The target is a DUF3791 domain-containing protein from Prevotellaceae, and the sequence shown may be just one domain of it. The binding site is a mostly helical surface that mixes hydrophobic and charged side chains.

Target sequence: MSKQVMDRIEYLVLLVAEFAAHNRVSEAKAYRYLNQYGALALCDKHYNVMHTLSVEENIQTLREYCQRRGGNL

The binder is a 124-residue nanobody, numbered sequentially rather than by an antibody scheme.

Starting design: QVQLQESGGGLVQAGGSLKLSCTASGLSIEYFGMGWFRQIARKKREFVASISSKDGRTNYLDSVKGRFIISRDDAKNTLYLQMNSLKPEDTAVYYCAAADIPFALTDEEDYDYWGQGTQVTVSS

The two are predicted to dock like this:
Amino acid sequence: MSKQVMDRIEYLVLLVAEFAAHNRVSEAKAYRYLNQYGALALCDKHYNVMHTLSVEENIQTLREYCQRRGGNL
Amino acid sequence: QVQLQESGGGLVQAGGSLKLSCTASGLSIEYFGMGWFRQIARKKREFVASISSKDGRTNYLDSVKGRFIISRDDAKNTLYLQMNSLKPEDTAVYYCAAADIPFALTDEEDYDYWGQGTQVTVSS
């Protein structure tokens, strides 16, 4: 597994964990929720920008993205 | 259906000014990072300017910095590019673009929606 792929995976794991903490849900629920609304694909597509931003900015972006697509969190 | 429609292009003398507009339908730009790109004939499309949705951060191509001003009016769902001190090398088709994240992006591949372009021609 390349370093680039490992760095992306680690970053996605971090964002899922932080999203779960911010919304007071389990990491499994956060993963399913973010995946359902396309937010994991969004993070992968925009990794090069998003990993340079604060966790707080990224969590707010994911929340707003999911909410506009019908999400409750 | 998302559509971005550019307007305001035309023919202008070197040293002149022109203001481009891009009106969006099917999305509210207030949630999107927005940008302008240009394509000079037979060349690769190049980044010109971008603006974030929330904090107003901007990026500019070095050769236009200080001459071009990107701005947005979220109430009118419209993106602008004020182009001053125009030079013949600014002649291109200018494209409006929108990304699903609220950041000022510089890479063409980060943009999800594109307009059809408006021609700007700067005569010497």

Every structure and outcome here is computed, not measured. Each round makes substitutions in the best binder so far, called the parent.

## Round 1

The binder's Asp100 rests on the target's Tyr65 and pairs with Arg69, Ile101 lies against the target's Leu42 and His46, and Asp110 hydrogen-bonds to that histidine. Does changing aspartate 100 to methionine, isoleucine 101 to asparagine and aspartate 110 to asparagine enhance predicted affinity?

No, it falls sharply, and the parent stays. No reliable binding arrangement emerges, so the cause is unclear.

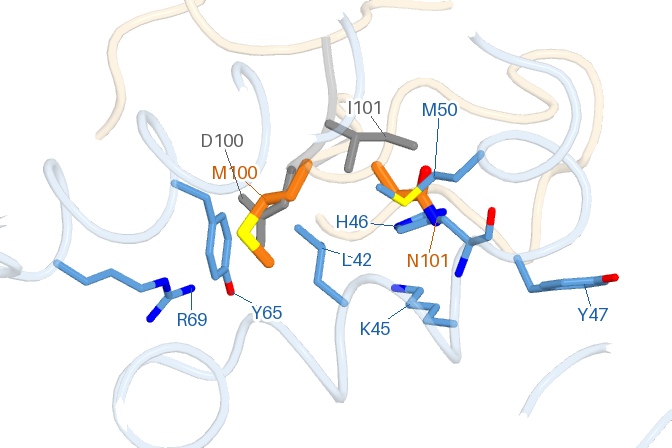
Positions 100 (methionine) and 101 (asparagine), overlaid on the parent's pose near the target's Leu42, His46 and Tyr65, with old side chains gray, new ones orange and target residues blue. Here and below, any dashes link polar atoms that lie close in one sampled model; the text counts only contacts that most of the models share.

## Round 2

The binder's Lys54, in CDR2, only grazes the target's Glu64. Is lysine 54 to arginine predicted to make a stronger binder or a weaker one?

A stronger one, which becomes the parent. Arg54 forms salt bridges with the target's Glu57 and Glu64, hydrogen-bonds to Thr61 and leans on Gln60. Its broad guanidinium group probably spans this acidic patch better than lysine's amine.

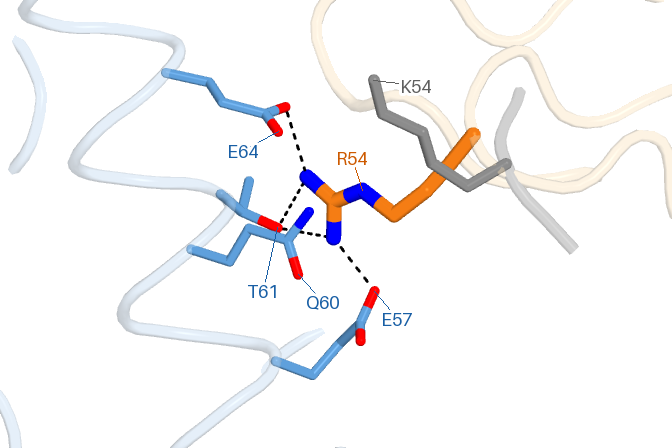
Lysine 54 to arginine, with the target's Glu57, Gln60, Thr61 and Glu64.

## Round 3

In CDR3, Ile101 now contacts the target's Leu42, His46, Val49 and Met50, while Asp110 skims His46 and Val49. Would isoleucine 101 to valine with aspartate 110 to leucine give a firmer modelled grip?

Yes, and both carry forward. Val101 keeps the target's Leu42 and His46, and Leu110 settles against Lys45 and His46. Trading a little-used charge for nonpolar contact may help, but neither substitution is tested alone.

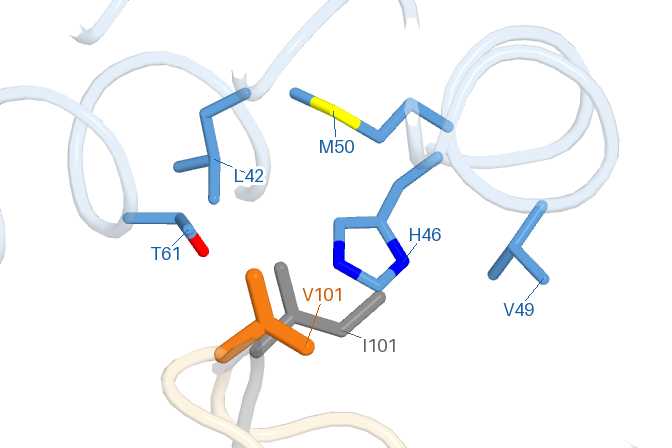
Isoleucine 101 to valine, with the target's Leu42, His46, Val49 and Met50.

## Round 4

The binder's Tyr31, in CDR1, lies against the target's Arg68. Does tyrosine 31 to phenylalanine raise predicted affinity?

No, it is comparable, and the parent stays. Phe31 makes the same contact, suggesting that the hydroxyl is dispensable.

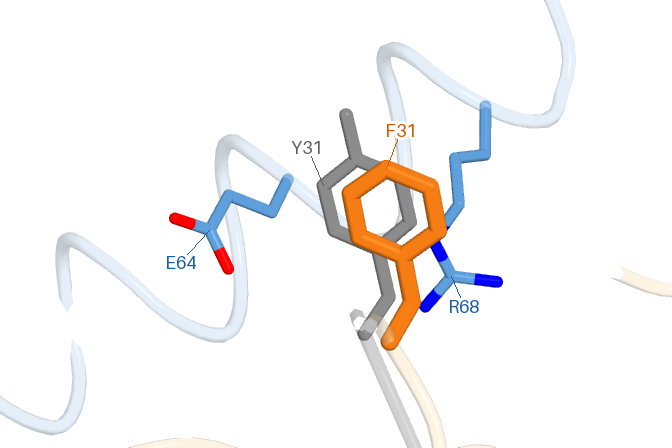
Tyrosine 31 to phenylalanine, with the target's Glu64 and Arg68.

## Round 5

The binder's Arg54 spans the target's acidic patch, Asp100 meets the target's Tyr65, Arg68 and Arg69, and Pro102 sits on the target's Thr61. Do arginine 54 to tyrosine, aspartate 100 to glutamine and proline 102 to leucine strengthen or weaken predicted binding?

They weaken it greatly and are dropped. The complex cannot be modelled with confidence, though losing complementary charges and a loop-stiffening proline could all contribute.

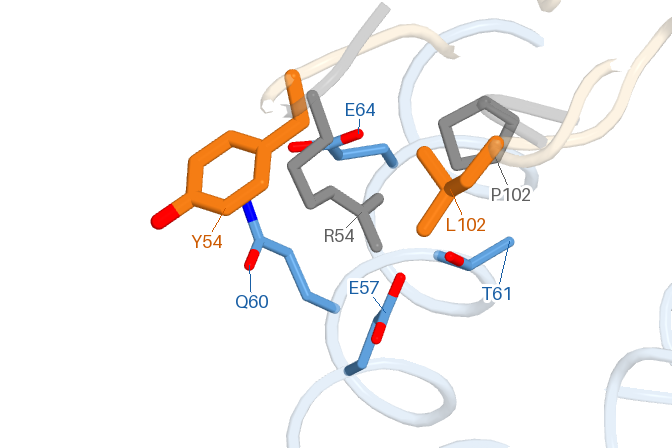
Arginine 54 to tyrosine and proline 102 to leucine, overlaid on the parent's pose near the target's Glu57, Thr61 and Glu64.

## Round 6

The binder's Tyr31 rests on the target's Arg68, and its Arg57 pairs with the target's Glu57. With tyrosine 31 to phenylalanine and arginine 57 to serine, is a firmer hold expected?

No, about the same, so neither is kept. Phe31 retains its contact, while Ser57 has no lasting partner. The lost salt bridge seems expendable, perhaps because the binder's Arg54 already engages that glutamate.

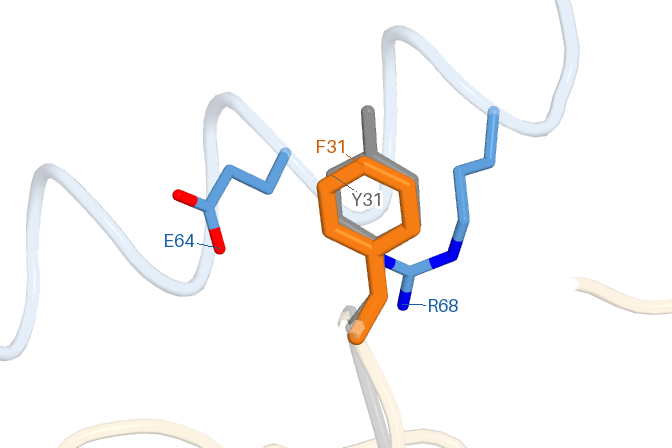
Tyrosine 31 to phenylalanine, beside the target's Glu64 and Arg68.

## Round 7

The binder's Asp100 touches the target's Tyr65 and forms salt bridges with Arg68 and Arg69. Does aspartate 100 to threonine enhance predicted affinity?

No, it diminishes it, and aspartate stays. Thr100 keeps the target's Tyr65 and makes a backbone hydrogen bond with Arg68, but the salt bridges vanish. A negative charge probably suits these basic surroundings.

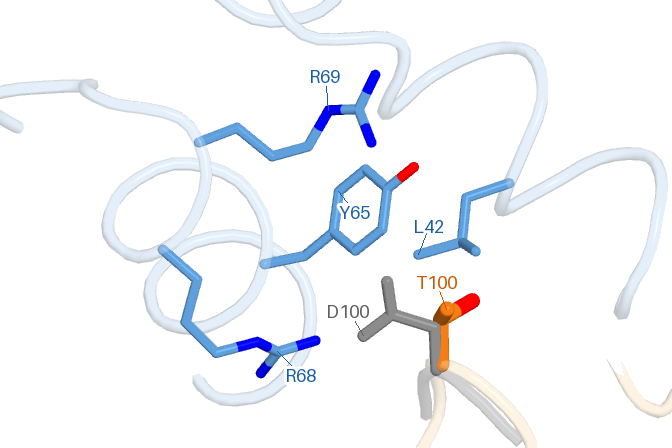
Aspartate 100 to threonine, with the target's Tyr65, Arg68 and Arg69.

## Round 8

The binder's Ser28, in CDR1, has no consistent contact with the target. Is serine 28 to threonine a stronger or weaker binder in the model?

Neither, and the parent stands. Thr28 also stays clear of the target, which likely explains the tie.

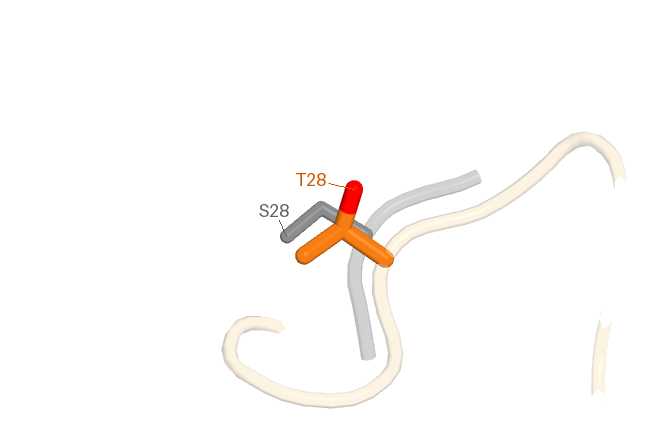
Serine 28 to threonine, with no target residue close enough to draw.

## Round 9

The binder's Asp112, in CDR3, pairs with the target's Lys45. Would aspartate 112 to leucine tighten the predicted hold?

No, it is about as firm, and the parent stays. Leu112 hardly reaches the lysine, but the binder's Asp100 leaves the target's Tyr65, Arg68 and Arg69 for Lys45 and His46, possibly compensating.

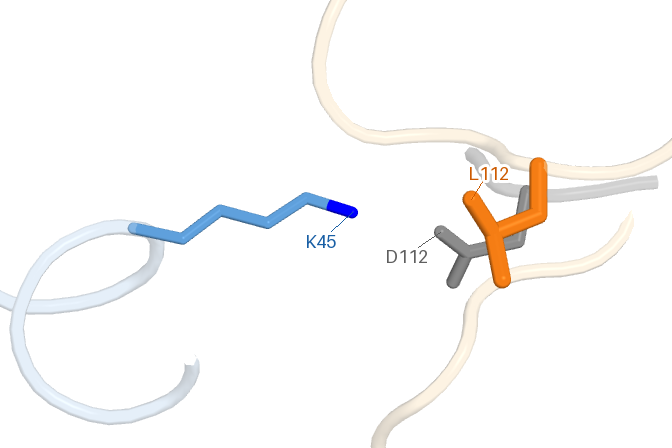
Aspartate 112 to leucine, with the target's Lys45.

## Round 10

The binder's Arg54 bridges the target's glutamates, Phe103 covers the target's His46, Val49, Met50 and Leu53, and Leu110 meets the target's Lys45 and His46. Do arginine 54 to lysine, phenylalanine 103 to leucine and leucine 110 to tyrosine improve computed affinity?

No, it drops steeply, and all are discarded. No dependable pose is found. Reversing round 2 probably contributes, but the effects cannot be separated.

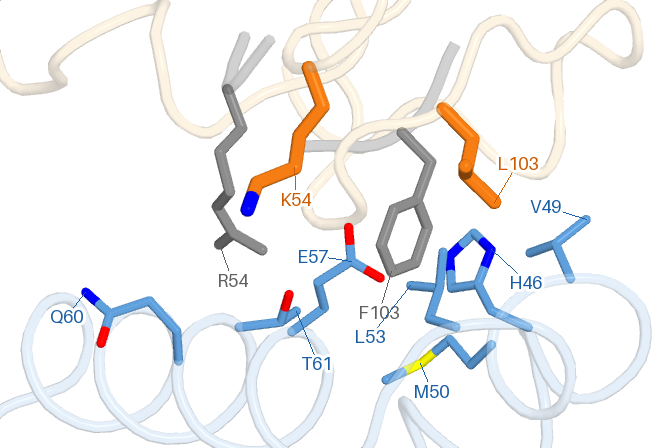
Phenylalanine 103 to leucine and arginine 54 to lysine, with target residues including Val49, Leu53 and Glu57.

## Round 11

The binder's Phe32 brushes the target's Arg68, Ala99 has no stable contact, and Phe103 covers the patch around the target's Met50. Do phenylalanine 32 to histidine, alanine 99 to threonine and phenylalanine 103 to tyrosine make a stronger or weaker predicted binder?

A stronger one, and all three enter the parent. Tyr103 lies against the target's Leu53 and Glu57 and hydrogen-bonds to Glu57 and Thr61. His32 and Thr99 only skim the target's Arg68 and His46, respectively. A ring with a polar tip plausibly suits this border between greasy and polar surface, though the credit belongs to the set.

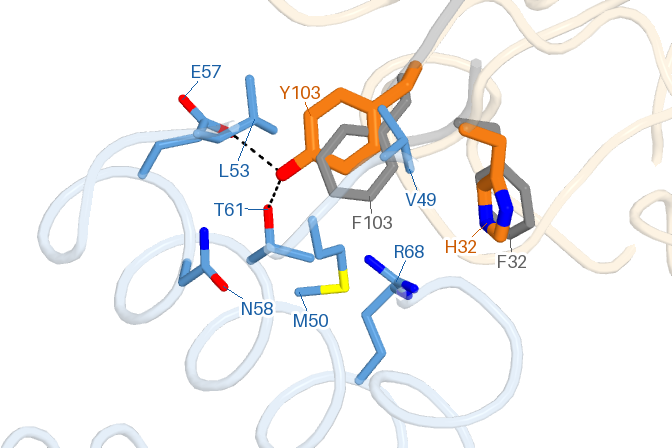
Phenylalanine 103 to tyrosine and phenylalanine 32 to histidine, with the target's Leu53, Glu57, Thr61 and Arg68.

## Round 12

The binder's Val101 touches the target's Leu42 and His46, and its Tyr103 engages the target's Leu53, Glu57 and Thr61. Would valine 101 to leucine with tyrosine 103 to aspartate hold more firmly in the model?

No, far less firmly, so the parent stays. Leu101 shifts from the target's Leu42 toward Val49 and Met50, and Asp103 scarcely reaches Leu53. The new acid may also repel the target's Glu57, which loses its salt bridge with the binder's Arg54.

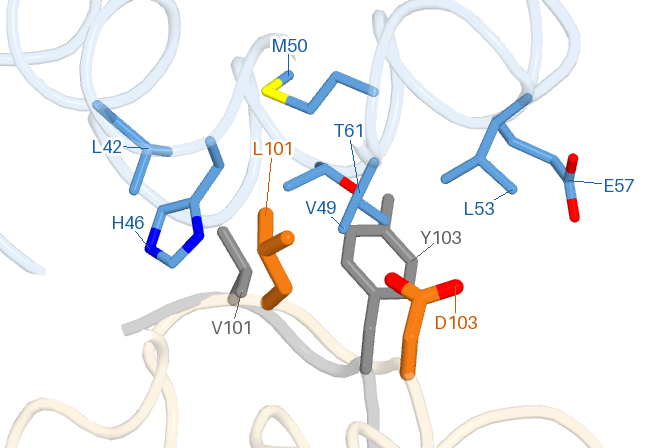
Valine 101 to leucine and tyrosine 103 to aspartate, with the target's Leu42, Met50, Leu53 and Glu57.

## Round 13

The binder's His32 makes only glancing contact with the target's Arg68. Does histidine 32 to aspartate enhance predicted affinity?

No, it lowers it, and histidine stays. Asp32 gains a salt bridge with that arginine, but the binder's Asp100 moves from the target's Tyr65 and Arg68 toward Leu42, Lys45 and His46. A similar shift is harmless in round 9, so the contacts do not fully explain the loss.

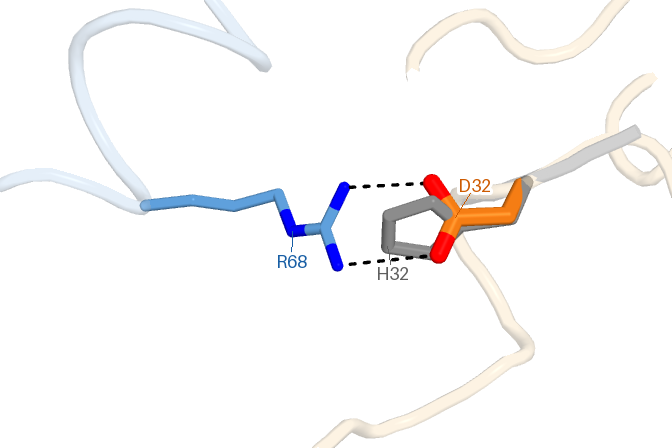
Histidine 32 to aspartate, with the target's Arg68.

## Round 14

The binder's Thr99 lightly touches the target's His46. Is threonine 99 to aspartate expected to bind more strongly or more weakly?

Much more weakly, and it is dropped. Asp99 finds no steady partner, and the binder's Tyr103 loses its hydrogen bond to the target's Glu57. A charge beside Asp100 may unsettle CDR3, though the contacts alone hardly explain so large a fall.

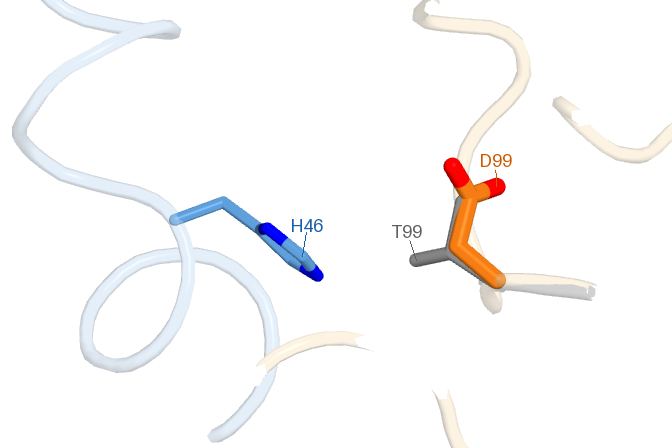
Threonine 99 to aspartate, with the target's His46.

## Round 15

The binder's His32 grazes the target's Arg68, Pro102 rests on the target's Thr61, and Tyr103 spans the target's Leu53, Glu57 and Thr61. Would histidine 32 to leucine, proline 102 to alanine and tyrosine 103 to serine firm up the predicted grip?

No, it is far looser, and none is kept. Leu32 remains peripheral, Ala102 hardly meets the target's Thr61, and Ser103 retains only a hydrogen bond to Glu57. The smaller CDR3 side chains probably leave this surface poorly covered.

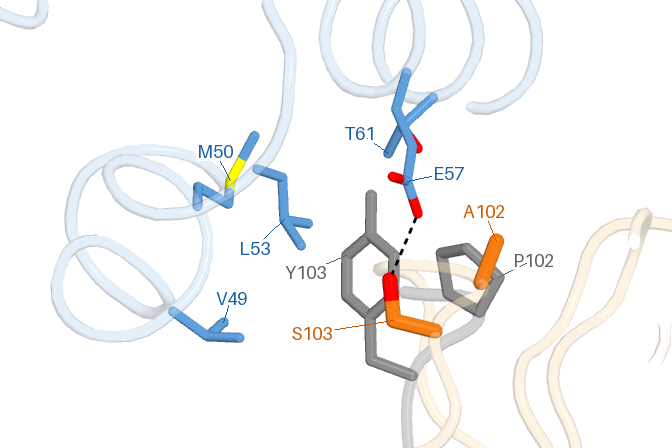
Tyrosine 103 to serine and proline 102 to alanine, with the target's Leu53, Glu57 and Thr61.

## Round 16

The binder's Arg54 engages the target's Glu57, Gln60, Thr61 and Glu64. Does arginine 54 to tyrosine, on its own, raise computed affinity?

No, it falls sharply, and arginine stays. Tyr54 only hydrogen-bonds to the target's Glu57, which the binder's Tyr103 no longer contacts. Given round 2, both arginine's charge and its shape appear to matter.

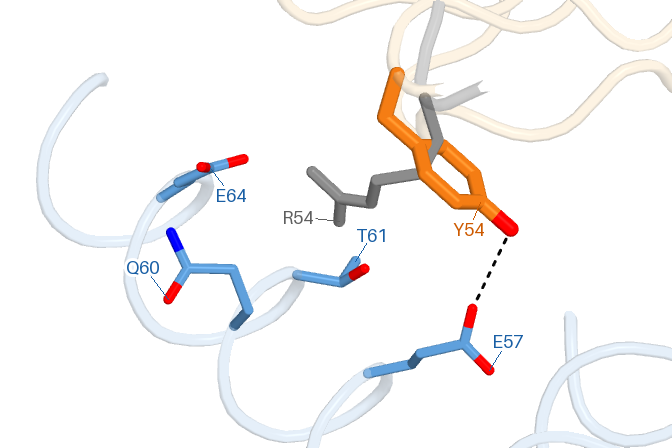
Arginine 54 to tyrosine, with the target's Glu57, Gln60, Thr61 and Glu64.

## Round 17

The binder's Val101 meets the target's Leu42 and His46, Tyr103 engages the target's Leu53, Glu57 and Thr61, and Glu109 brushes the target's Lys45. Do valine 101 to leucine, tyrosine 103 to arginine and glutamate 109 to leucine strengthen or weaken predicted binding?

They weaken it greatly, so the parent stands. Leu101 again leaves the target's Leu42, and Leu109 makes no regular contact. Arg103 pairs with the target's Glu57, but the binder's Arg54 loses its hold on Gln60 and Thr61, perhaps because the arginines compete.

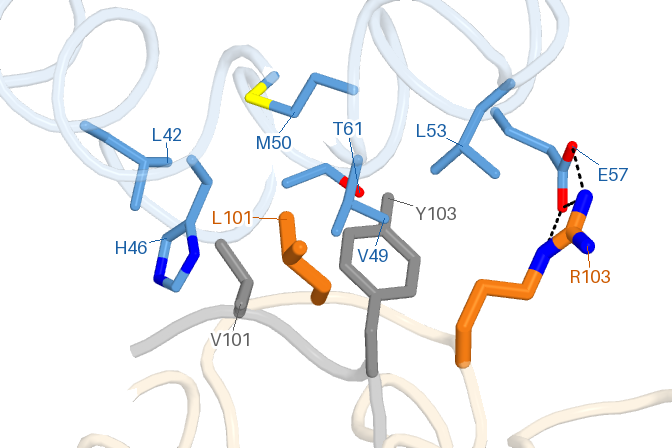
Tyrosine 103 to arginine and valine 101 to leucine, with the target's Leu42, Met50, Leu53 and Glu57.

## Round 18

The binder's His32 skims the target's Arg68, Asp100 contacts the target's Tyr65 and Arg68, and Val101 lies on the target's Leu42 and His46. With histidine 32 to tyrosine, aspartate 100 to methionine and valine 101 to serine, is a firmer hold predicted?

No, a much looser one, and all are dropped. Tyr32 stays peripheral, Met100 keeps only the target's Tyr65, and Ser101 trades nonpolar contact for a hydrogen bond to His46. Losing both the charge and the hydrophobic contact is a plausible cause.

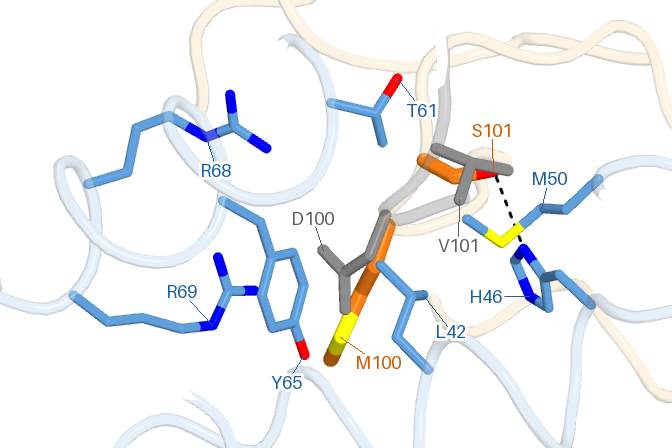
Aspartate 100 to methionine and valine 101 to serine, with the target's Leu42, His46, Tyr65 and Arg68.

## Round 19

The binder's Thr99 grazes the target's His46, Val101 covers the target's Leu42 and His46, and Tyr103 reaches the target's Leu53, Glu57 and Thr61. Do threonine 99 to isoleucine, valine 101 to alanine and tyrosine 103 to lysine enhance predicted affinity?

No, it drops greatly, and the parent stays. Without a trustworthy pose, no single substitution can be blamed.

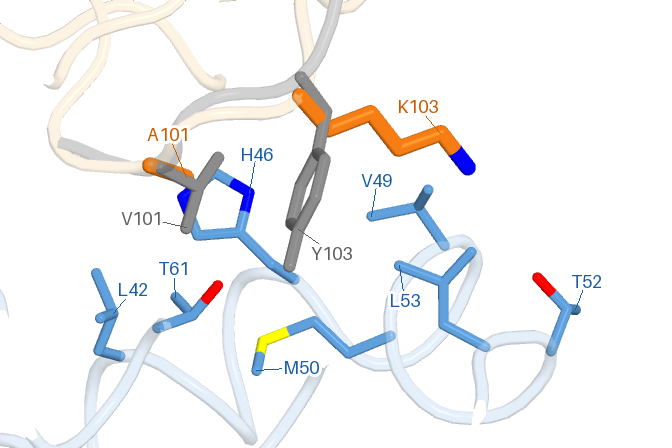
Tyrosine 103 to lysine and valine 101 to alanine, overlaid on the parent's pose near the target's Leu42, His46, Leu53 and Thr61.

## What the target wants

The best design comes from round 11 and carries His32, Arg54, Thr99, Val101, Tyr103 and Leu110. It is predicted to bind far better than the start, with a confidently modelled interface.

Final design: QVQLQESGGGLVQAGGSLKLSCTASGLSIEYHGMGWFRQIARKKREFVASISSRDGRTNYLDSVKGRFIISRDDAKNTLYLQMNSLKPEDTAVYYCAATDVPYALTDEELYDYWGQGTQVTVSS

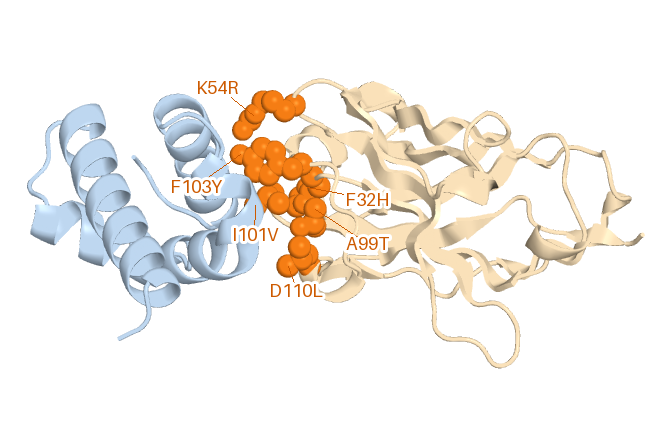
The final complex, with the target pale blue, the binder pale orange and side chains that differ from the start as orange spheres.

The predictions most clearly favor arginine at binder position 54, between the target's Glu57 and Glu64, and aspartate at 100, near the target's Tyr65 and Arg68. On evidence from grouped substitutions, they also favor valine at 101 against the target's Leu42 and His46, proline at 102 over Thr61, tyrosine at 103 across Leu53, Glu57 and Thr61, and leucine at 110 against Lys45 and His46. Either tyrosine or phenylalanine serves at 31, beside the target's Arg68, while binder positions 28, 57 and 112 tolerate the changes tried.

The predictions argue against aspartate at binder positions 32 and 99, and against removing the charge at 54 or 100. Every variant with a polar residue at 101 or without an aromatic ring at 103 also fares badly, though always alongside other substitutions. A new salt bridge alone is no assurance of stronger predicted binding, since it can come at the expense of neighboring contacts.